Researcher: The target is a rubrerythrin diiron-binding domain-containing protein from Chloroflexota, possibly just one domain: MNQQDRTIAALFDRLIRGEKATQTFYLRLSEMFAHEPRAAEVWWKLAADEASHIHLLEQAREGLTAEQLAAPADPEFLRVARNAAAHSPEEGLAQVQTLEDAYQLAHATEHTEFNAVFEVVISELFPVAVQRPFVRSQLQEHVDRLGALEPPEWRYSVVAKRGTEGEK

The starting design is a 74-residue minibinder: MPKPIQVINDDPKTPPVIADGVVKEGDTVTVPATEKQKELLKGTVKVIDPRGKSIKYEFEEYDAETEEIIYKKV

Here is the predicted structure of the unmutated complex.
């Protein structure tokens, strides 16, 4: 791994790729559960959150100088971001048969170190100083959308639908 | 039925606030907000859909009766 792969620029690239993978994951779930409007709306809102997270990362990156972008990134942040970019939740879509399967996959995706790295990066590198508890509360609201998919008994009863492209 | 979208402030001098909104007829977007939340979302915002398309909107008014911010497309 060369020095360009260890920079703040590389960190942003991997974080954005991770958010895009999660955005696509939620868009796919919205399509797979379109016949169940309550679930489809939750997936759609989660996808919109991811699109907004991408926008914030792009804004933060745009506000940095070339020197700042070339600076070394925190190795732990890079590790977390690389893992998220390499292990897309989309890989689990083939295994989703019911809404419970989708819920568990989404729950696991949202309870990783990735959100903690996002919180720090936005809090420290956004052009306007942002308090970490503020970013954390917005992320918590994002994660809390899964609560609209209660109870588990209902989730087991909702079968996913697949289009031709999604059958792979 | 109105589709959910996201509203993000487009002012680099304010904190990055994300709020839920819905698209209405006439190129308007409404965002449920308290008077205090309104102060964080006045001005120009980006309306972002789940696929990442963003369009600039401008604060038009706050409807205190419904507790909603109204934005119009720029």

Where do they meet?

Modeller: Mainly along the target's helical stretch from W44 to L56, with Q23 and L27 on one side and F126, F134, Q138 and R145 on the other. All structures and binding effects here, however plausible, are computed rather than measured.

Researcher: Taking that binder as the template, the best design so far, what does Q6L/P12M/P50L do?

Modeller: Predicted affinity decreases sharply, and the mutant cannot be placed reliably. In the template, Q6 hydrogen-bonds to target D49 and S52, which leucine cannot do. P50 nestles against target W44, A47 and A48, its backbone bonded to Q23, while P12 is peripheral.

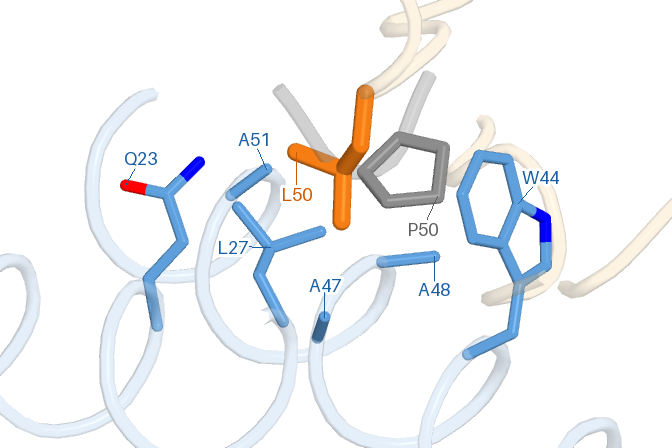
P50L laid onto the earlier pose near target Q23, W44, A47 and A48, with the old side chain gray, the new orange and target residues blue. Dashes in these pictures mark polar contacts in a single prediction; a bond that most other predictions lack is treated as absent in the text.

Researcher: And P4A/S54K?

Modeller: It is expected to enhance affinity and becomes the template. K54 reaches the target where serine did not, hydrogen-bonding to H55 and forming a salt bridge with E58. That probably outweighs the losses: A4 only grazes target W44, which proline held along with K45, and binder K46 leaves H55.

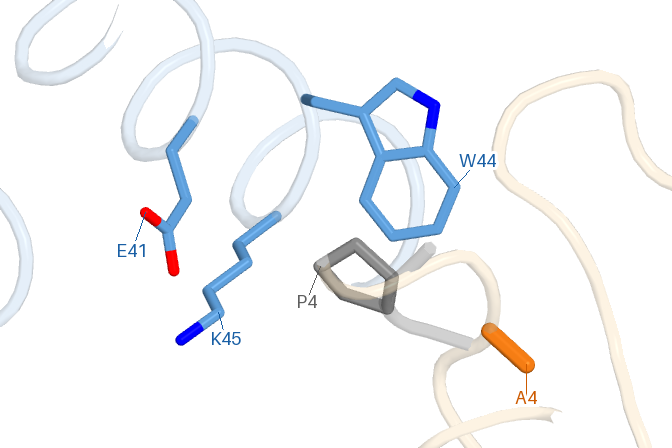
P4A beside target E41, W44 and K45.

Researcher: What about N9F/P50H?

Modeller: Predicted affinity decreases steeply, with no dependable binding arrangement. N9 had no lasting contact, so suspicion falls on P50, whose compact ring may suit the target's small alanines better than histidine does.

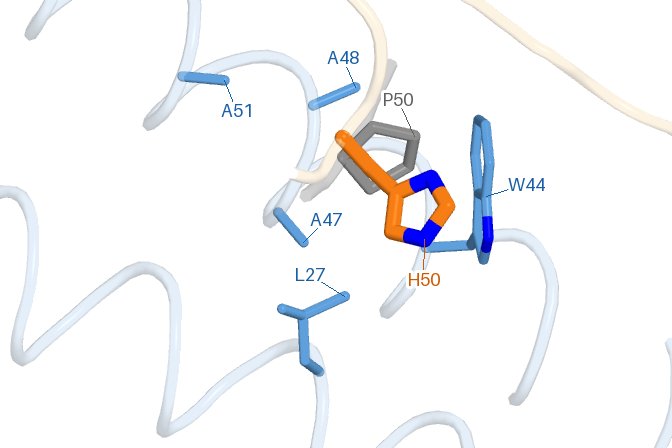
P50H near target W44, A47 and A48.

Researcher: How does I5K/D20W/P50F fare?

Modeller: It is expected to reduce affinity greatly, and its placement is uncertain. Besides replacing P50, it removes D20's salt bridge to target R145, though also a possible repulsion from target D49. I5 was not a regular contact.

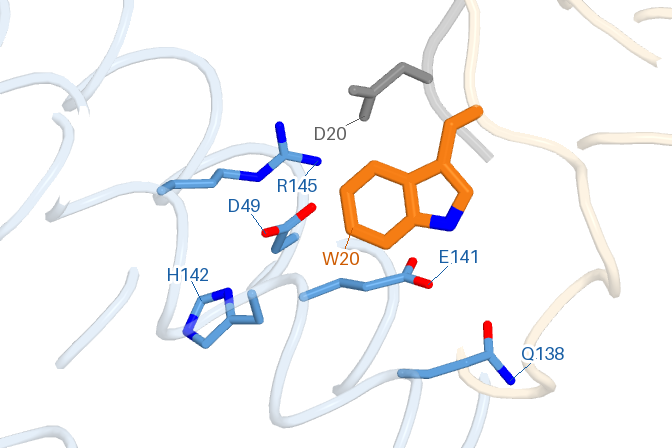
D20W laid onto the earlier pose near target D49, Q138 and R145.

Researcher: What happens with A4H/D10E/P16I?

Modeller: Predicted affinity increases, making this the template. H4 rests against target W44 and K45 and regains the backbone hydrogen bond to W44. I16 keeps proline's hydrophobic partners, target L56, F126 and V130, while E10 stays off the interface. Binder K46 also returns to H55. The recovered contacts may explain the gain, but no substitution is isolated.

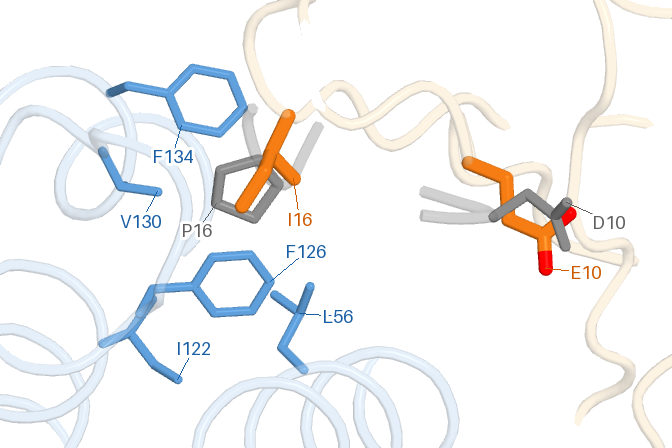
P16I and D10E, with target L56, F126 and V130.

Researcher: And H4K/Q6Y/R51Y?

Modeller: This is expected to reduce affinity substantially. K4 gives up histidine's hold on target W44 and puts a positive charge beside target K45. Y6 still bonds to target D49 but exchanges S52 for R145. Y51 retains target L27 while losing arginine's contact with W44 and backbone bond to Q23. Weaker anchoring around W44 is a plausible cause.

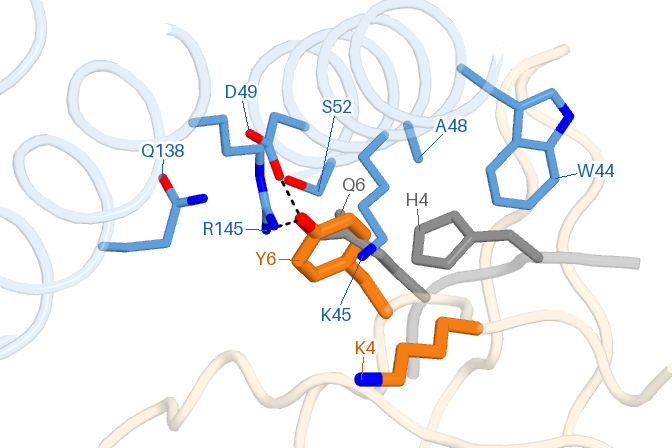
Q6Y and H4K near target W44, K45, D49, S52 and R145.

Researcher: What does I8R/K46E do?

Modeller: Predicted affinity decreases markedly. R8 keeps isoleucine's contact with target H55 but loses S52. E46 hydrogen-bonds to H55, where lysine lay against it. The new bond may not repay the lost nonpolar packing.

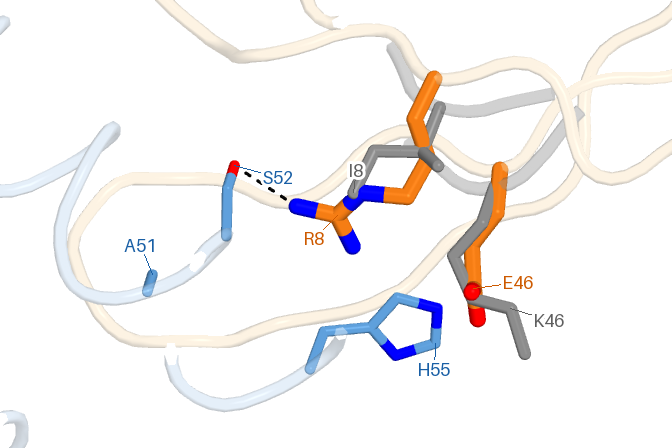
I8R and K46E beside target A51, S52 and H55.

Researcher: How about D20T/I48F/D49N?

Modeller: A large decrease in affinity is predicted, without a trustworthy docked structure. Threonine cannot keep the salt bridge to target R145, and phenylalanine may be too bulky where I48 fits against target A51 and H55. The binder's D49 only brushed A51.

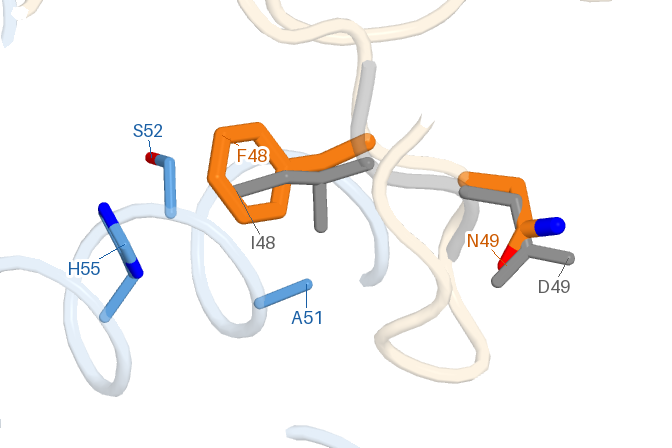
I48F and D49N near target A51, S52 and H55.

Researcher: And I16L/D20W/I48Y?

Modeller: It is expected to reduce affinity severely, and its position is unresolved. Again D20's charge goes and an aromatic ring replaces I48, so little can be concluded about leucine's fit against target L56 and F126.

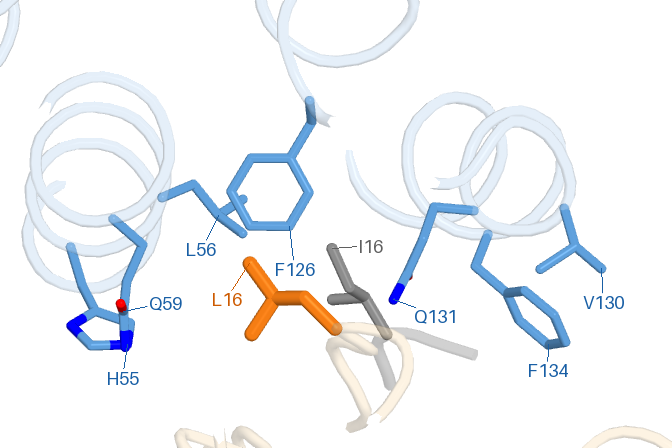
I16L near target L56, F126 and V130.

Researcher: What of Q6W/P50S?

Modeller: Predicted affinity decreases heavily, and no convincing complex emerges. Tryptophan is unlikely to reproduce Q6's bonds to target D49 and S52. Serine is small, so if position 50 contributes, bulk is not the whole story: proline's rigidity may matter.

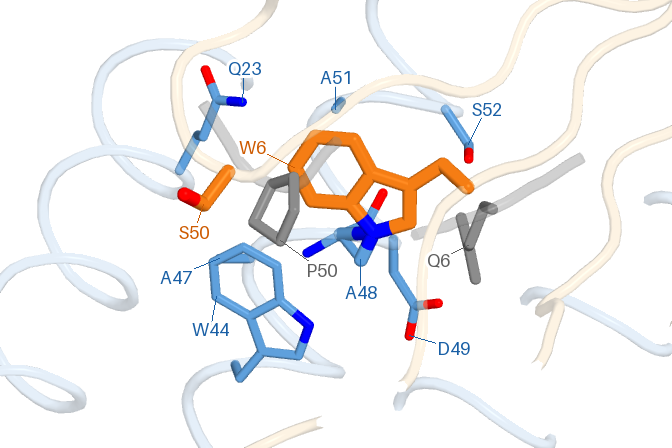
Q6W and P50S near target W44, A48, D49 and S52.

Researcher: How does I18V/K46E/K54S compare?

Modeller: It is expected to reduce affinity considerably. The shorter V18 keeps target Q138 but loses S52 and L56. E46 hardly reaches target H55, and S54 forfeits lysine's links to H55 and E58. The binder shifts, and although H4 gains a hydrogen bond to target D49, Q6 loses A48 and S52.

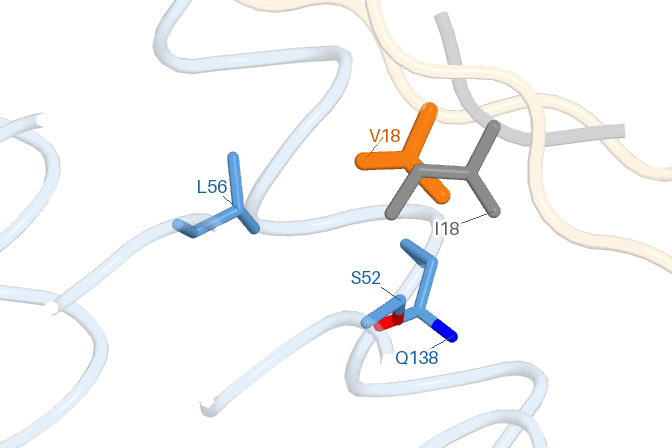
I18V beside target S52, L56 and Q138.

Researcher: And I16W/P50F?

Modeller: Predicted affinity decreases drastically, with no credible placement. Large rings replace compact residues at both hydrophobic patches, around target F126 and W44, and either could spoil the fit.

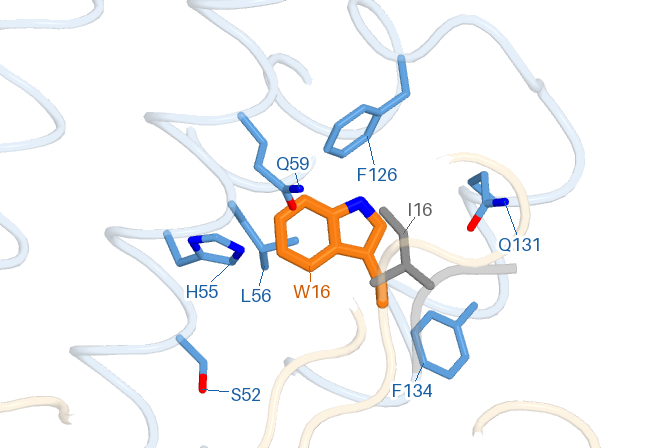
I16W near target L56, F126 and F134.

Researcher: What about I18F/K46E?

Modeller: A strong decrease in affinity is predicted. F18 keeps isoleucine's partners and adds target H53, but E46 loses H55, and Q6's bond to target S52 disappears. Every mutant with E46 so far fares poorly, perhaps because lysine suits the neighbourhood of acidic target E58 better, though other substitutions always accompany it.

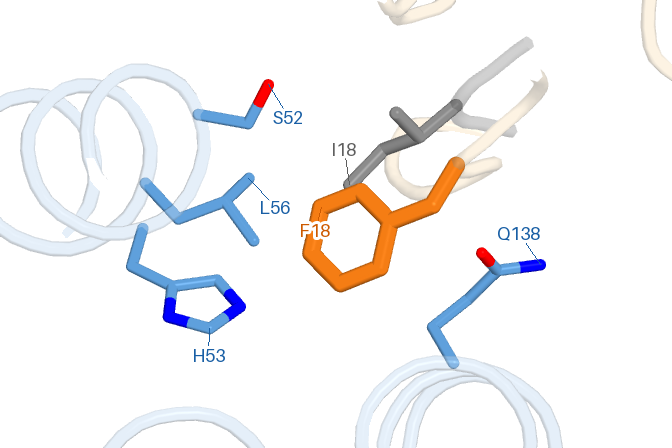
I18F among target S52, H53, L56 and Q138.

Researcher: What does P2A/I16V/K54R do?

Modeller: It is expected to reduce affinity by a wide margin. R54 preserves lysine's interactions, but A2 has less contact with target W44, and V16 loses target F126 and V130, only skimming L56 and F134. Binder P15 gains F134, apparently too little to offset the thinner packing.

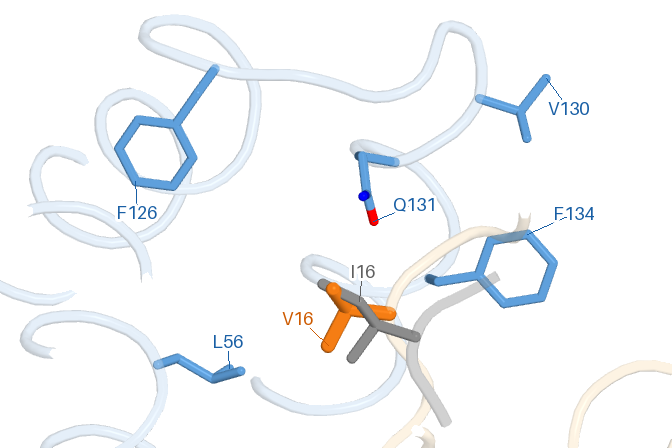
I16V near target L56, F126, V130 and F134.

Researcher: And L40Y/R51W/E61K?

Modeller: Predicted affinity increases, and this becomes the template. Y40 meets target F134, which leucine did not steadily reach. W51 lies against target L27 and W44, without arginine's backbone bond to Q23, and K61 stays clear. Binder P15 gains target V128 and F134, and I16's backbone bonds to Q131, although K54 loses its hydrogen bond to H55. Broader hydrophobic coverage is the likely benefit.

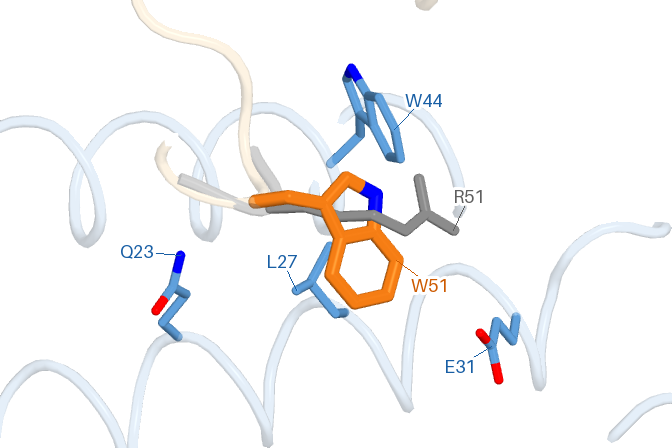
R51W beside target Q23, L27 and W44.

Researcher: Which design is best overall?

Modeller: That last mutant, which carries P4H/D10E/P16I/L40Y/R51W/S54K/E61K relative to the start. It has much higher predicted affinity and a confidently modelled interface: MPKHIQVINEDPKTPIVIADGVVKEGDTVTVPATEKQKEYLKGTVKVIDPWGKKIKYEFEKYDAETEEIIYKKV

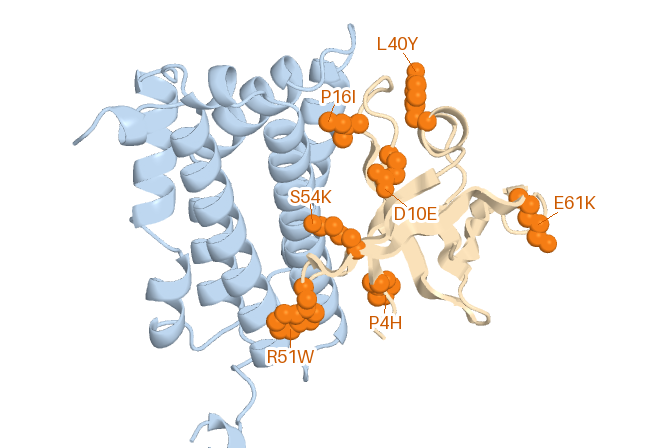
The final complex, with the target pale blue, the binder pale orange and side chains differing from the start as orange spheres.

Researcher: So what does this target want from a binder?

Modeller: The predictions favor covering both hydrophobic patches. Around target W44, that means binder P2, H4, a compact P50 and W51. Around target F126 and F134, it means P15, I16, V17 and aromatic Y40. Between them, isoleucines at binder positions 8, 18 and 48 suit the helix bearing A51, S52 and H55.

Polar partners complete the fit: binder Q6 for target D49 and S52, D20 for R145, K36 for E141, K46 for H55, and K54 for E58.

The predictions disfavor replacing P50 or Q6, removing D20's charge, shortening I16 or I18, aromatics at 48, glutamate at 46 and lysine at 4. Since every mutant combines substitutions, these are tendencies rather than isolated effects.